Nanobody variants against UPF0102 protein EDF61_102359

The target was UPF0102 protein EDF61_102359: MQTAKQRLGTDGEQAAAAFLTGQHYEILDRNWRCPAGELDLVARAGNGQITAVEVKTRSSQRYGSGFEAISAAKFCRLNRLLISWAQCHRMFLAELRVDIVEVYLTATGFECRLHENVRS

The starting nanobody, numbered sequentially along its chain, was: QLQLVESGGGLVQAGGSLRLSCTASGRANGMGWFRQGPGKEREFVALIPFDDGGTYYADSVKGRFTISRDNAKNTLYLQMNSLKSEDTAVYYCAAFKYKGSPGIANFYWGKGTRVTVSS

In silico complex, binder last:
């Protein structure tokens, strides 16, 4: 049985995937794991680029907290994981790309925000 | 607030068919279906973005399920054919609505309708 916190995180990732599909992304993989780490989503963006998508789930979006970008260390790790994913799938990536989807809990569901092609 | 009301769930024998409906209380930019089987996580089933983005399906339901909508009635449908026991789940209608820019959307869930597929 999943905990309430696990359900919120899982529902948030499902909402993010559906949101990206509505933005004309093709979801290529979900919760991909390897010994070096994990990727939340791997997707093909509308322009054809393959991107790692980090899903950031937050229970309170507007109270006293500003948006915190991913650290340089996290950014580098996501790019290395994306290279590993591409190698596993025998794909060539002309460019590395990281997107972020922020997911905020609301009274009626979730609010999703897409940040395309972020840099550290 | 966008409200979603599902109907059409029930008991059906394997190989049978059901049609689920979902009526939205207002405008959405896309709608879809998710499901949660016994002891499992909620999973994606199908989605229609309303901007001519096509239709999208989970691999497990491709060829068997068809998502569609009636714009005039603000209603989403899921035609489920060739049902299997593994399709037993609570089916949730979902909708997203853009908030200002297209890169921001609110996501809404219905209360769900139960589908049981007996062998």
């Amino acid at each position: 049985m999943q905990t309430a916190k696990q359900r919120l995180g899982t529902d948030g990732e499902q909402a993010a995937a559906a949101f990206l599909t509505g933005q004309h992304y093709e979801i290529l993989d979900r919760n991909w794991r390897c010994p070096a780490g994990e990727l939340d989503l791997v997707a093909r963006a509308g322009n054809g680029q393959i991107t790692a998508v980090e899903v950031k789930t937050r229970s309170s979006q507007r109270y006293g907290s500003g948006f915190e970008a991913i650290s340089a260390a996290k950014f580098c790790r996501l790019n290395r994981l994306l290279i590993s994913w591409a190698q596993c799938h025998r794909m060539f990536l002309a460019e590395l790309r990281v997107d972020i989807v922020e997911v905020y809990l609301t009274a009626t569901g979730f609010e999703c925000r897409l940040h395309e092609n972020v840099r550290s | 607030q966008l409200q979603l009301v599902e109907s059409g769930g029930g008991l059906v024998q394997a190989g049978g068919s059901l049609r689920l409906s979902c009526t939205a209380s207002g405008r959405a930019n896309g709608m879809g279906w998710f499901r949660q089987g016994p002891g499992k996580e909620r999973e994606f089933v199908a989605l229609i973005p309303f901007d001519d983005g096509g239709t999208y399906y989970a691999d497990s339901v491709k060829g068997r399920f068809t998502i569609s909508r009636d714009n005039a009635k603000n209603t989403l449908y899921l035609q489920m054919n060739s049902l299997k026991s593994e399709d037993t789940a609570v089916y949730y209608c979902a909708a997203f609505k853009y908030k200002g820019s297209p890169g921001i959307a609110n996501f809404y869930w219905g209360k769900g309708t139960r589908v049981t597929v007996s062998s």

All structures and binding outcomes here were predicted from modeled interfaces, not measured.

The first mutant carried Y98Q in the binder's CDR3 loop, and its predicted binding was weaker than that of the start. The edit traded an aromatic ring for a smaller amide side chain. Neither design could be placed reliably on the target, so contacts could not explain the difference. The start remained the incumbent.

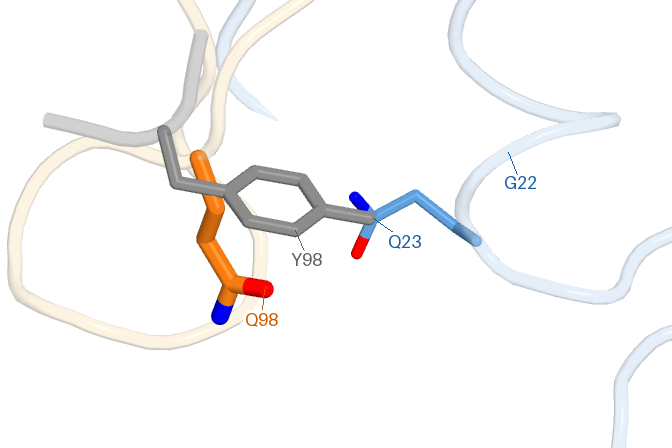
Y98Q beside target G22 and Q23, with the old side chain in gray, the new one in orange and target residues in blue. Only one of the repeated predictions is pictured each time, with dashes for its possible hydrogen bonds; the text counts only contacts that most of the models share.

F107T, near the end of CDR3, also gave a poorer predicted binder. Threonine offers much less nonpolar surface than phenylalanine, but with both poses uncertain, no particular lost contact could be blamed.

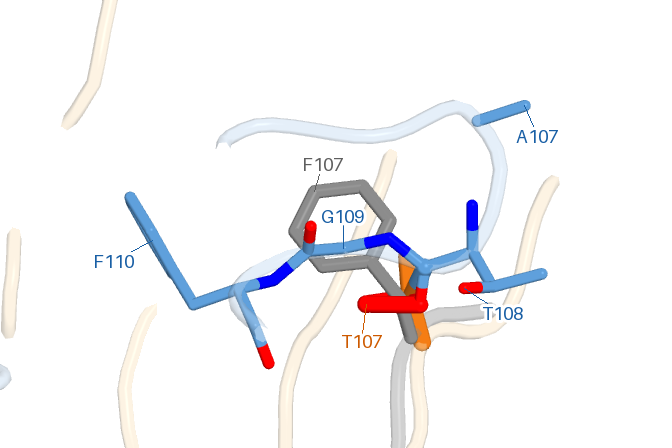
F107T with target A107, T108, G109 and F110, the old binder superimposed on the new pose.

With P49R, in CDR2, predicted binding was far stronger. The nanobody now adopted a well-defined pose, in which R49 hydrogen-bonded to the backbone of target T21 and lay against target G22 and H24, where a helix gives way to a loop. Arginine's long reach and hydrogen-bond donors, both absent in proline, probably suited the exposed carbonyls of this helix end. The mutant became the incumbent.

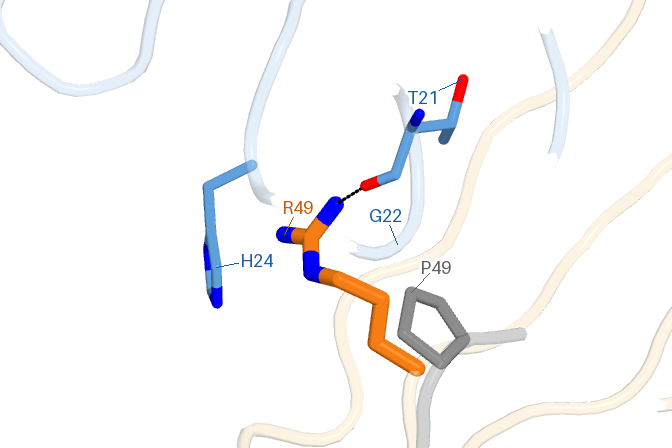
P49R with target T21, G22 and H24.

F96I, at the base of CDR3, left predicted binding about the same. Phenylalanine had rested on target G22, whereas isoleucine met A18, one helical turn earlier, and binder L47 gained contact with target T21. One hydrophobic arrangement seemed to substitute for another, and the edit was set aside.

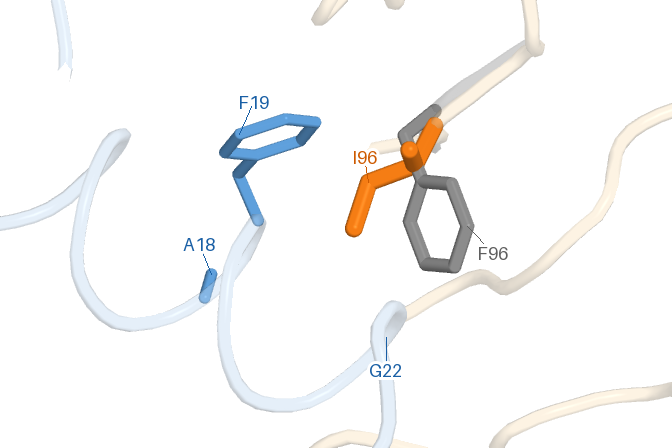
F96I with target A18, F19 and G22.

The predicted effect of Y108L, at the end of CDR3, was strongly negative. The tyrosine had leaned against target loop residue T108, and the leucine mutant had no dependable pose. A broad, flat ring may have supported this edge of the interface better than a branched chain could.

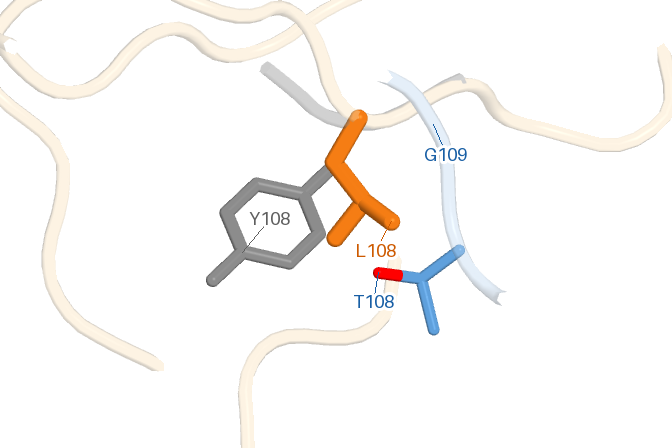
Y108L with target T108 and G109, the mutant superimposed on the earlier pose.

G103Y, in the middle of CDR3, weakened predicted binding. The backbone hydrogen bond to target L114 survived, and the tyrosine added packing against target L114 and E116 and a hydrogen bond to E116. Binder Q1 also gained a hydrogen bond to target T108. These gains did not explain the decline, and the incumbent still carried only P49R.

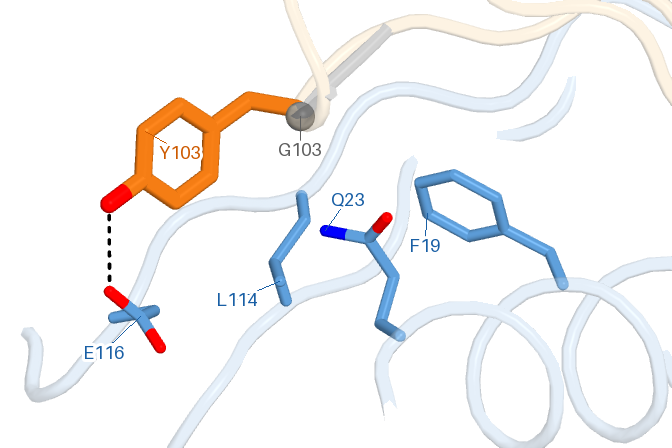
G103Y with target F19, Q23, L114 and E116.

The combination F96I+G103Y made a better predicted binder. As in the single mutants, binder position 96 shifted its contact from target G22 to A18, while Y103 kept the backbone bond to target L114, covered L114 and E116, and hydrogen-bonded to E116. A hydrogen bond from the backbone of binder F44 to target Q14 disappeared. Neither edit had helped alone, so the benefit appeared to depend on the pair, for reasons the contacts left unclear. Both edits entered the incumbent.

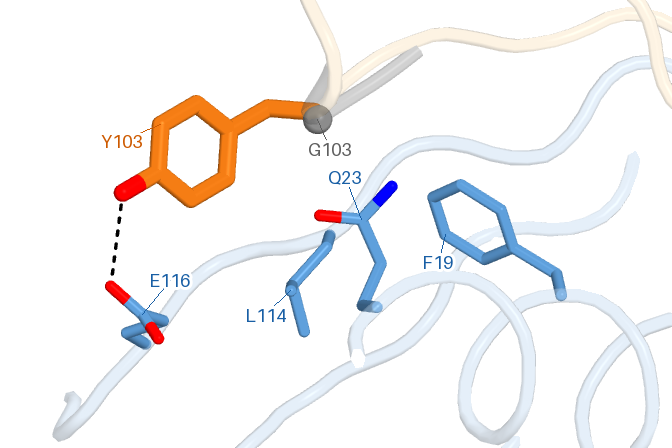
The G103Y edit of F96I+G103Y, with target F19, Q23, L114 and E116.

Predicted binding was far weaker with the CDR3 edit A105R. Alanine had nestled against target F19 while its backbone paired with target strand residue C112. The arginine mutant could not be docked convincingly, plausibly because a long, charged side chain did not fit so close to the target.

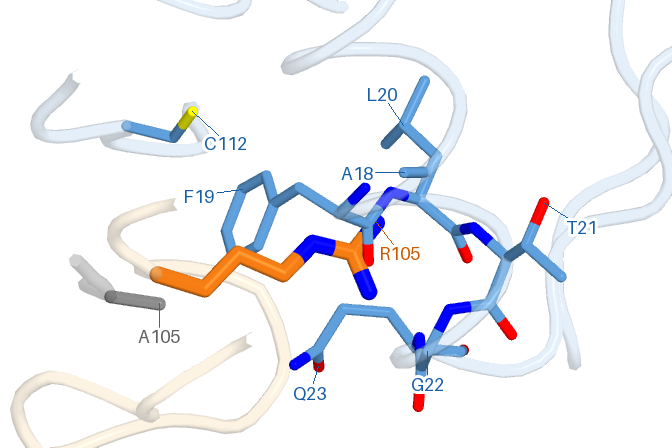
A105R superimposed on the earlier pose, with target A18 through Q23 and C112.

I104M+N106R, on either side of that alanine, had a large negative predicted effect. Binder I104 had touched target E111 and R113, but methionine retained only R113. Binder N106 had just grazed target F110 and E111, and arginine there formed a salt bridge with E111. Elsewhere, binder F44 regained its backbone bond to target Q14, and binder L47 lost contact with target A18. The new charge pair evidently did not offset the other changes, though neither edit could be singled out as the cause.

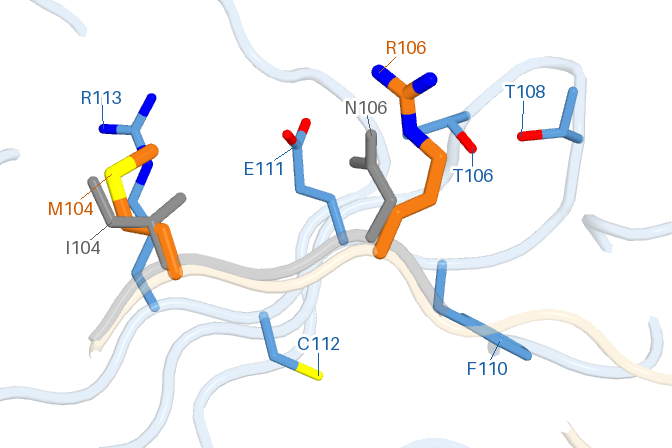
I104M+N106R with target T106, T108 and F110 through R113.

R49Y, back in CDR2, produced a much poorer predicted binder. In the incumbent, arginine hydrogen-bonded to target H24 and the T21 backbone and lay along G22 and H24. With tyrosine, the pose became uncertain. Its rigid ring and single hydroxyl presumably could not reproduce arginine's hold on the helix end.

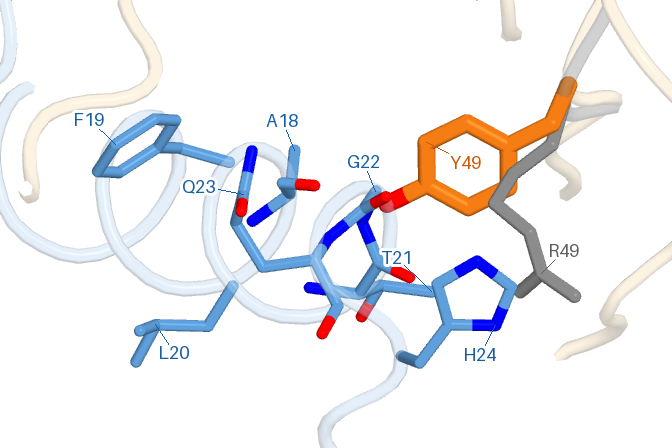
R49Y superimposed on the earlier pose, with target A18 through H24.

For the CDR3 double mutant K99R+I104G, predicted binding was far weaker. Binder K99 had formed a salt bridge with target E111, and I104 had rested across target E111 and R113. No trustworthy pose remained, although arginine preserved the positive charge. Lost packing, a looser loop or altered salt-bridge geometry might each have contributed.

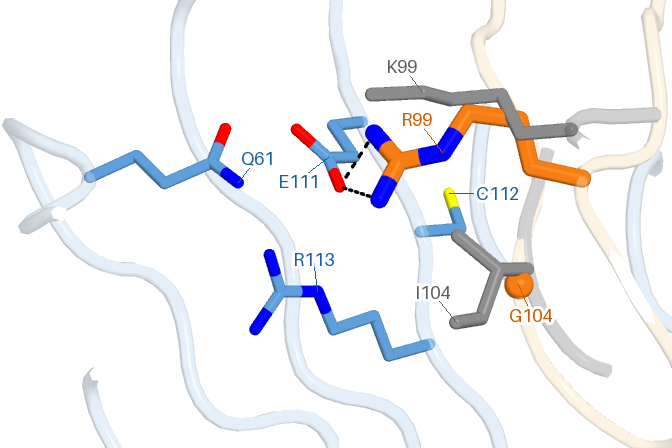
K99R+I104G with target Q61, E111, C112 and R113.

The predicted effect of Y103N was roughly neutral. Asparagine kept both the backbone hydrogen bond and the packing with target L114, but gave up tyrosine's contacts with target E116. This suggested that reaching E116 mattered little. The incumbent retained Y103.

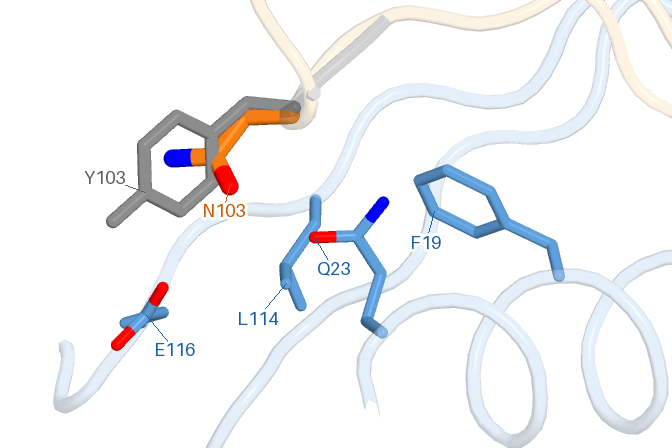
Y103N with target F19, Q23, L114 and E116.

G30S, in CDR1, strengthened predicted binding. Glycine had made no consistent contact, and serine only brushed target G22, but binder I96 now also reached target F19. Serine may have helped indirectly, by steadying the loop and adjusting the neighboring hydrophobic packing. This mutant took over as the incumbent.

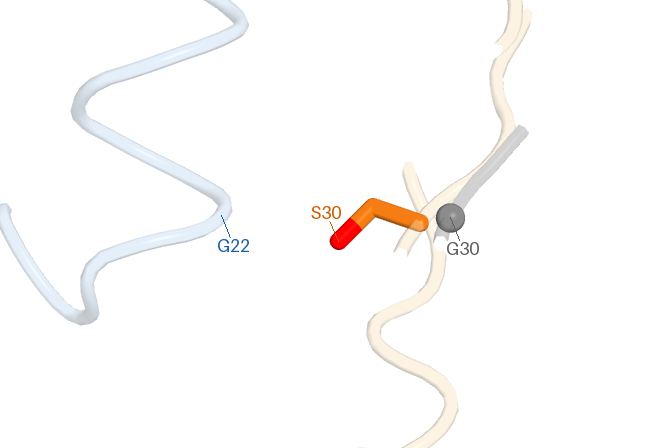
G30S with target G22.

R49H+Y56V, in and just after CDR2, gave a far poorer predicted binder. Histidine kept the hydrogen bond to the target T21 backbone and sat against T21, G22 and H24, but lacked arginine's hydrogen bond to H24. Valine still touched target T21 but lost tyrosine's hydrogen bond to the backbone of target I27. Binder L47 also lost target A18. The shorter side chains probably left these polar partners out of reach, although the cost could not be divided between the edits.

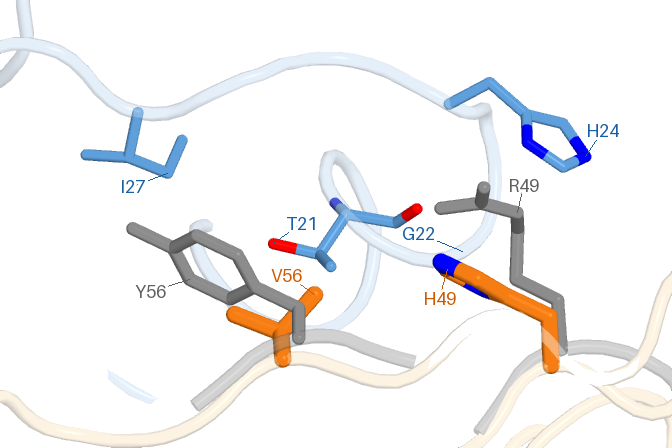
R49H+Y56V with target T21, G22, H24 and I27.

With L47T+A105Y, the predicted effect was strongly negative. Binder L47, at the start of CDR2, had covered target A18 and T21, while A105 had fitted against target F19 and paired with the C112 backbone. The mutant settled into no clear pose. Crowding at position 105 would agree with the A105R result, but the smaller, more polar threonine could also have hurt.

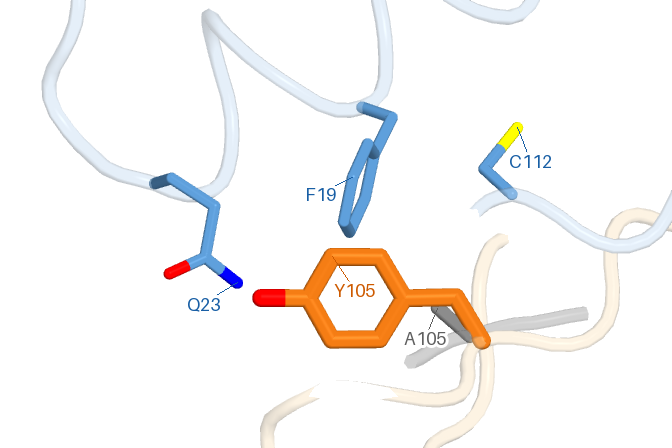
The A105Y edit of L47T+A105Y superimposed on the earlier pose, with target F19, Q23 and C112.

I104G on its own made predicted binding weaker. Isoleucine's packing across target E111 and R113 gave way to glancing contacts with F19, C112 and R113, while binder K99 picked up packing against target E111. Isoleucine probably served to cover the nonpolar stems of the two charged target side chains. The drop was smaller than for K99R+I104G, hinting that K99R had its own cost, though the incumbents differed at position 30. The edit was not kept.

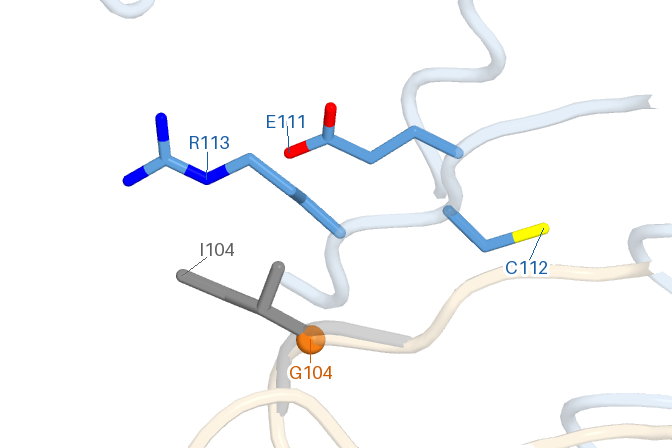
I104G with target E111, C112 and R113.

The best design overall was G30S+P49R+F96I+G103Y, with a confidently modeled interface and far stronger predicted binding than the start: QLQLVESGGGLVQAGGSLRLSCTASGRANSMGWFRQGPGKEREFVALIRFDDGGTYYADSVKGRFTISRDNAKNTLYLQMNSLKSEDTAVYYCAAIKYKGSPYIANFYWGKGTRVTVSS

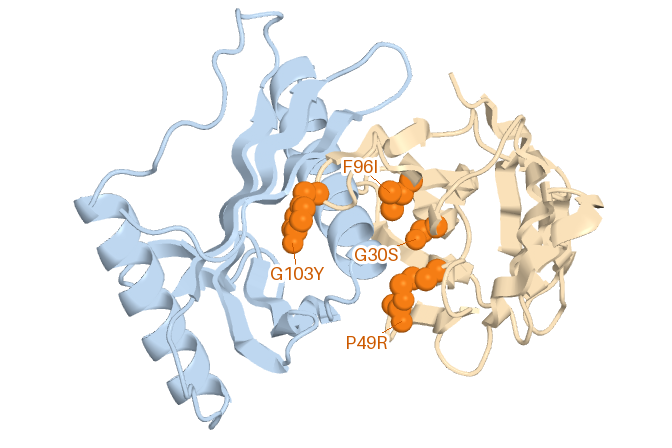
The whole final complex, with the target in pale blue, the binder in pale orange and the side chains that differ from the start as orange spheres.

Taken together, the predictions favored a binder that held both a helix and a neighboring strand of the target. Along the helix, hydrophobic binder residues F34, L47, I96 and F107 covered the face around target A18, and binder R42 formed a salt bridge with target D11. Around the helix end, long hydrogen-bonding side chains were favored: arginine at binder position 49 for target T21 and H24, tyrosine at 98 for target G22 and Q23, and probably tyrosine at 56 for target I27. Serine was preferred to glycine at binder position 30.

Along the strand and its adjoining loop, binder Y103, A105, F107 and W109 paired backbone to backbone with target L114, C112, F110 and T108, respectively. Here the predictions favored a small side chain at binder position 105, aromatic rings at 107 and 108, and isoleucine at 104, with K99 pairing with target E111. Binder position 103 accepted tyrosine or asparagine, and tyrosine helped only alongside I96. The predictions argued against bulk at 105, removing the side chain at 104, replacing R49 or the rings at 98, 107 and 108, and treating an added contact as a gain in itself.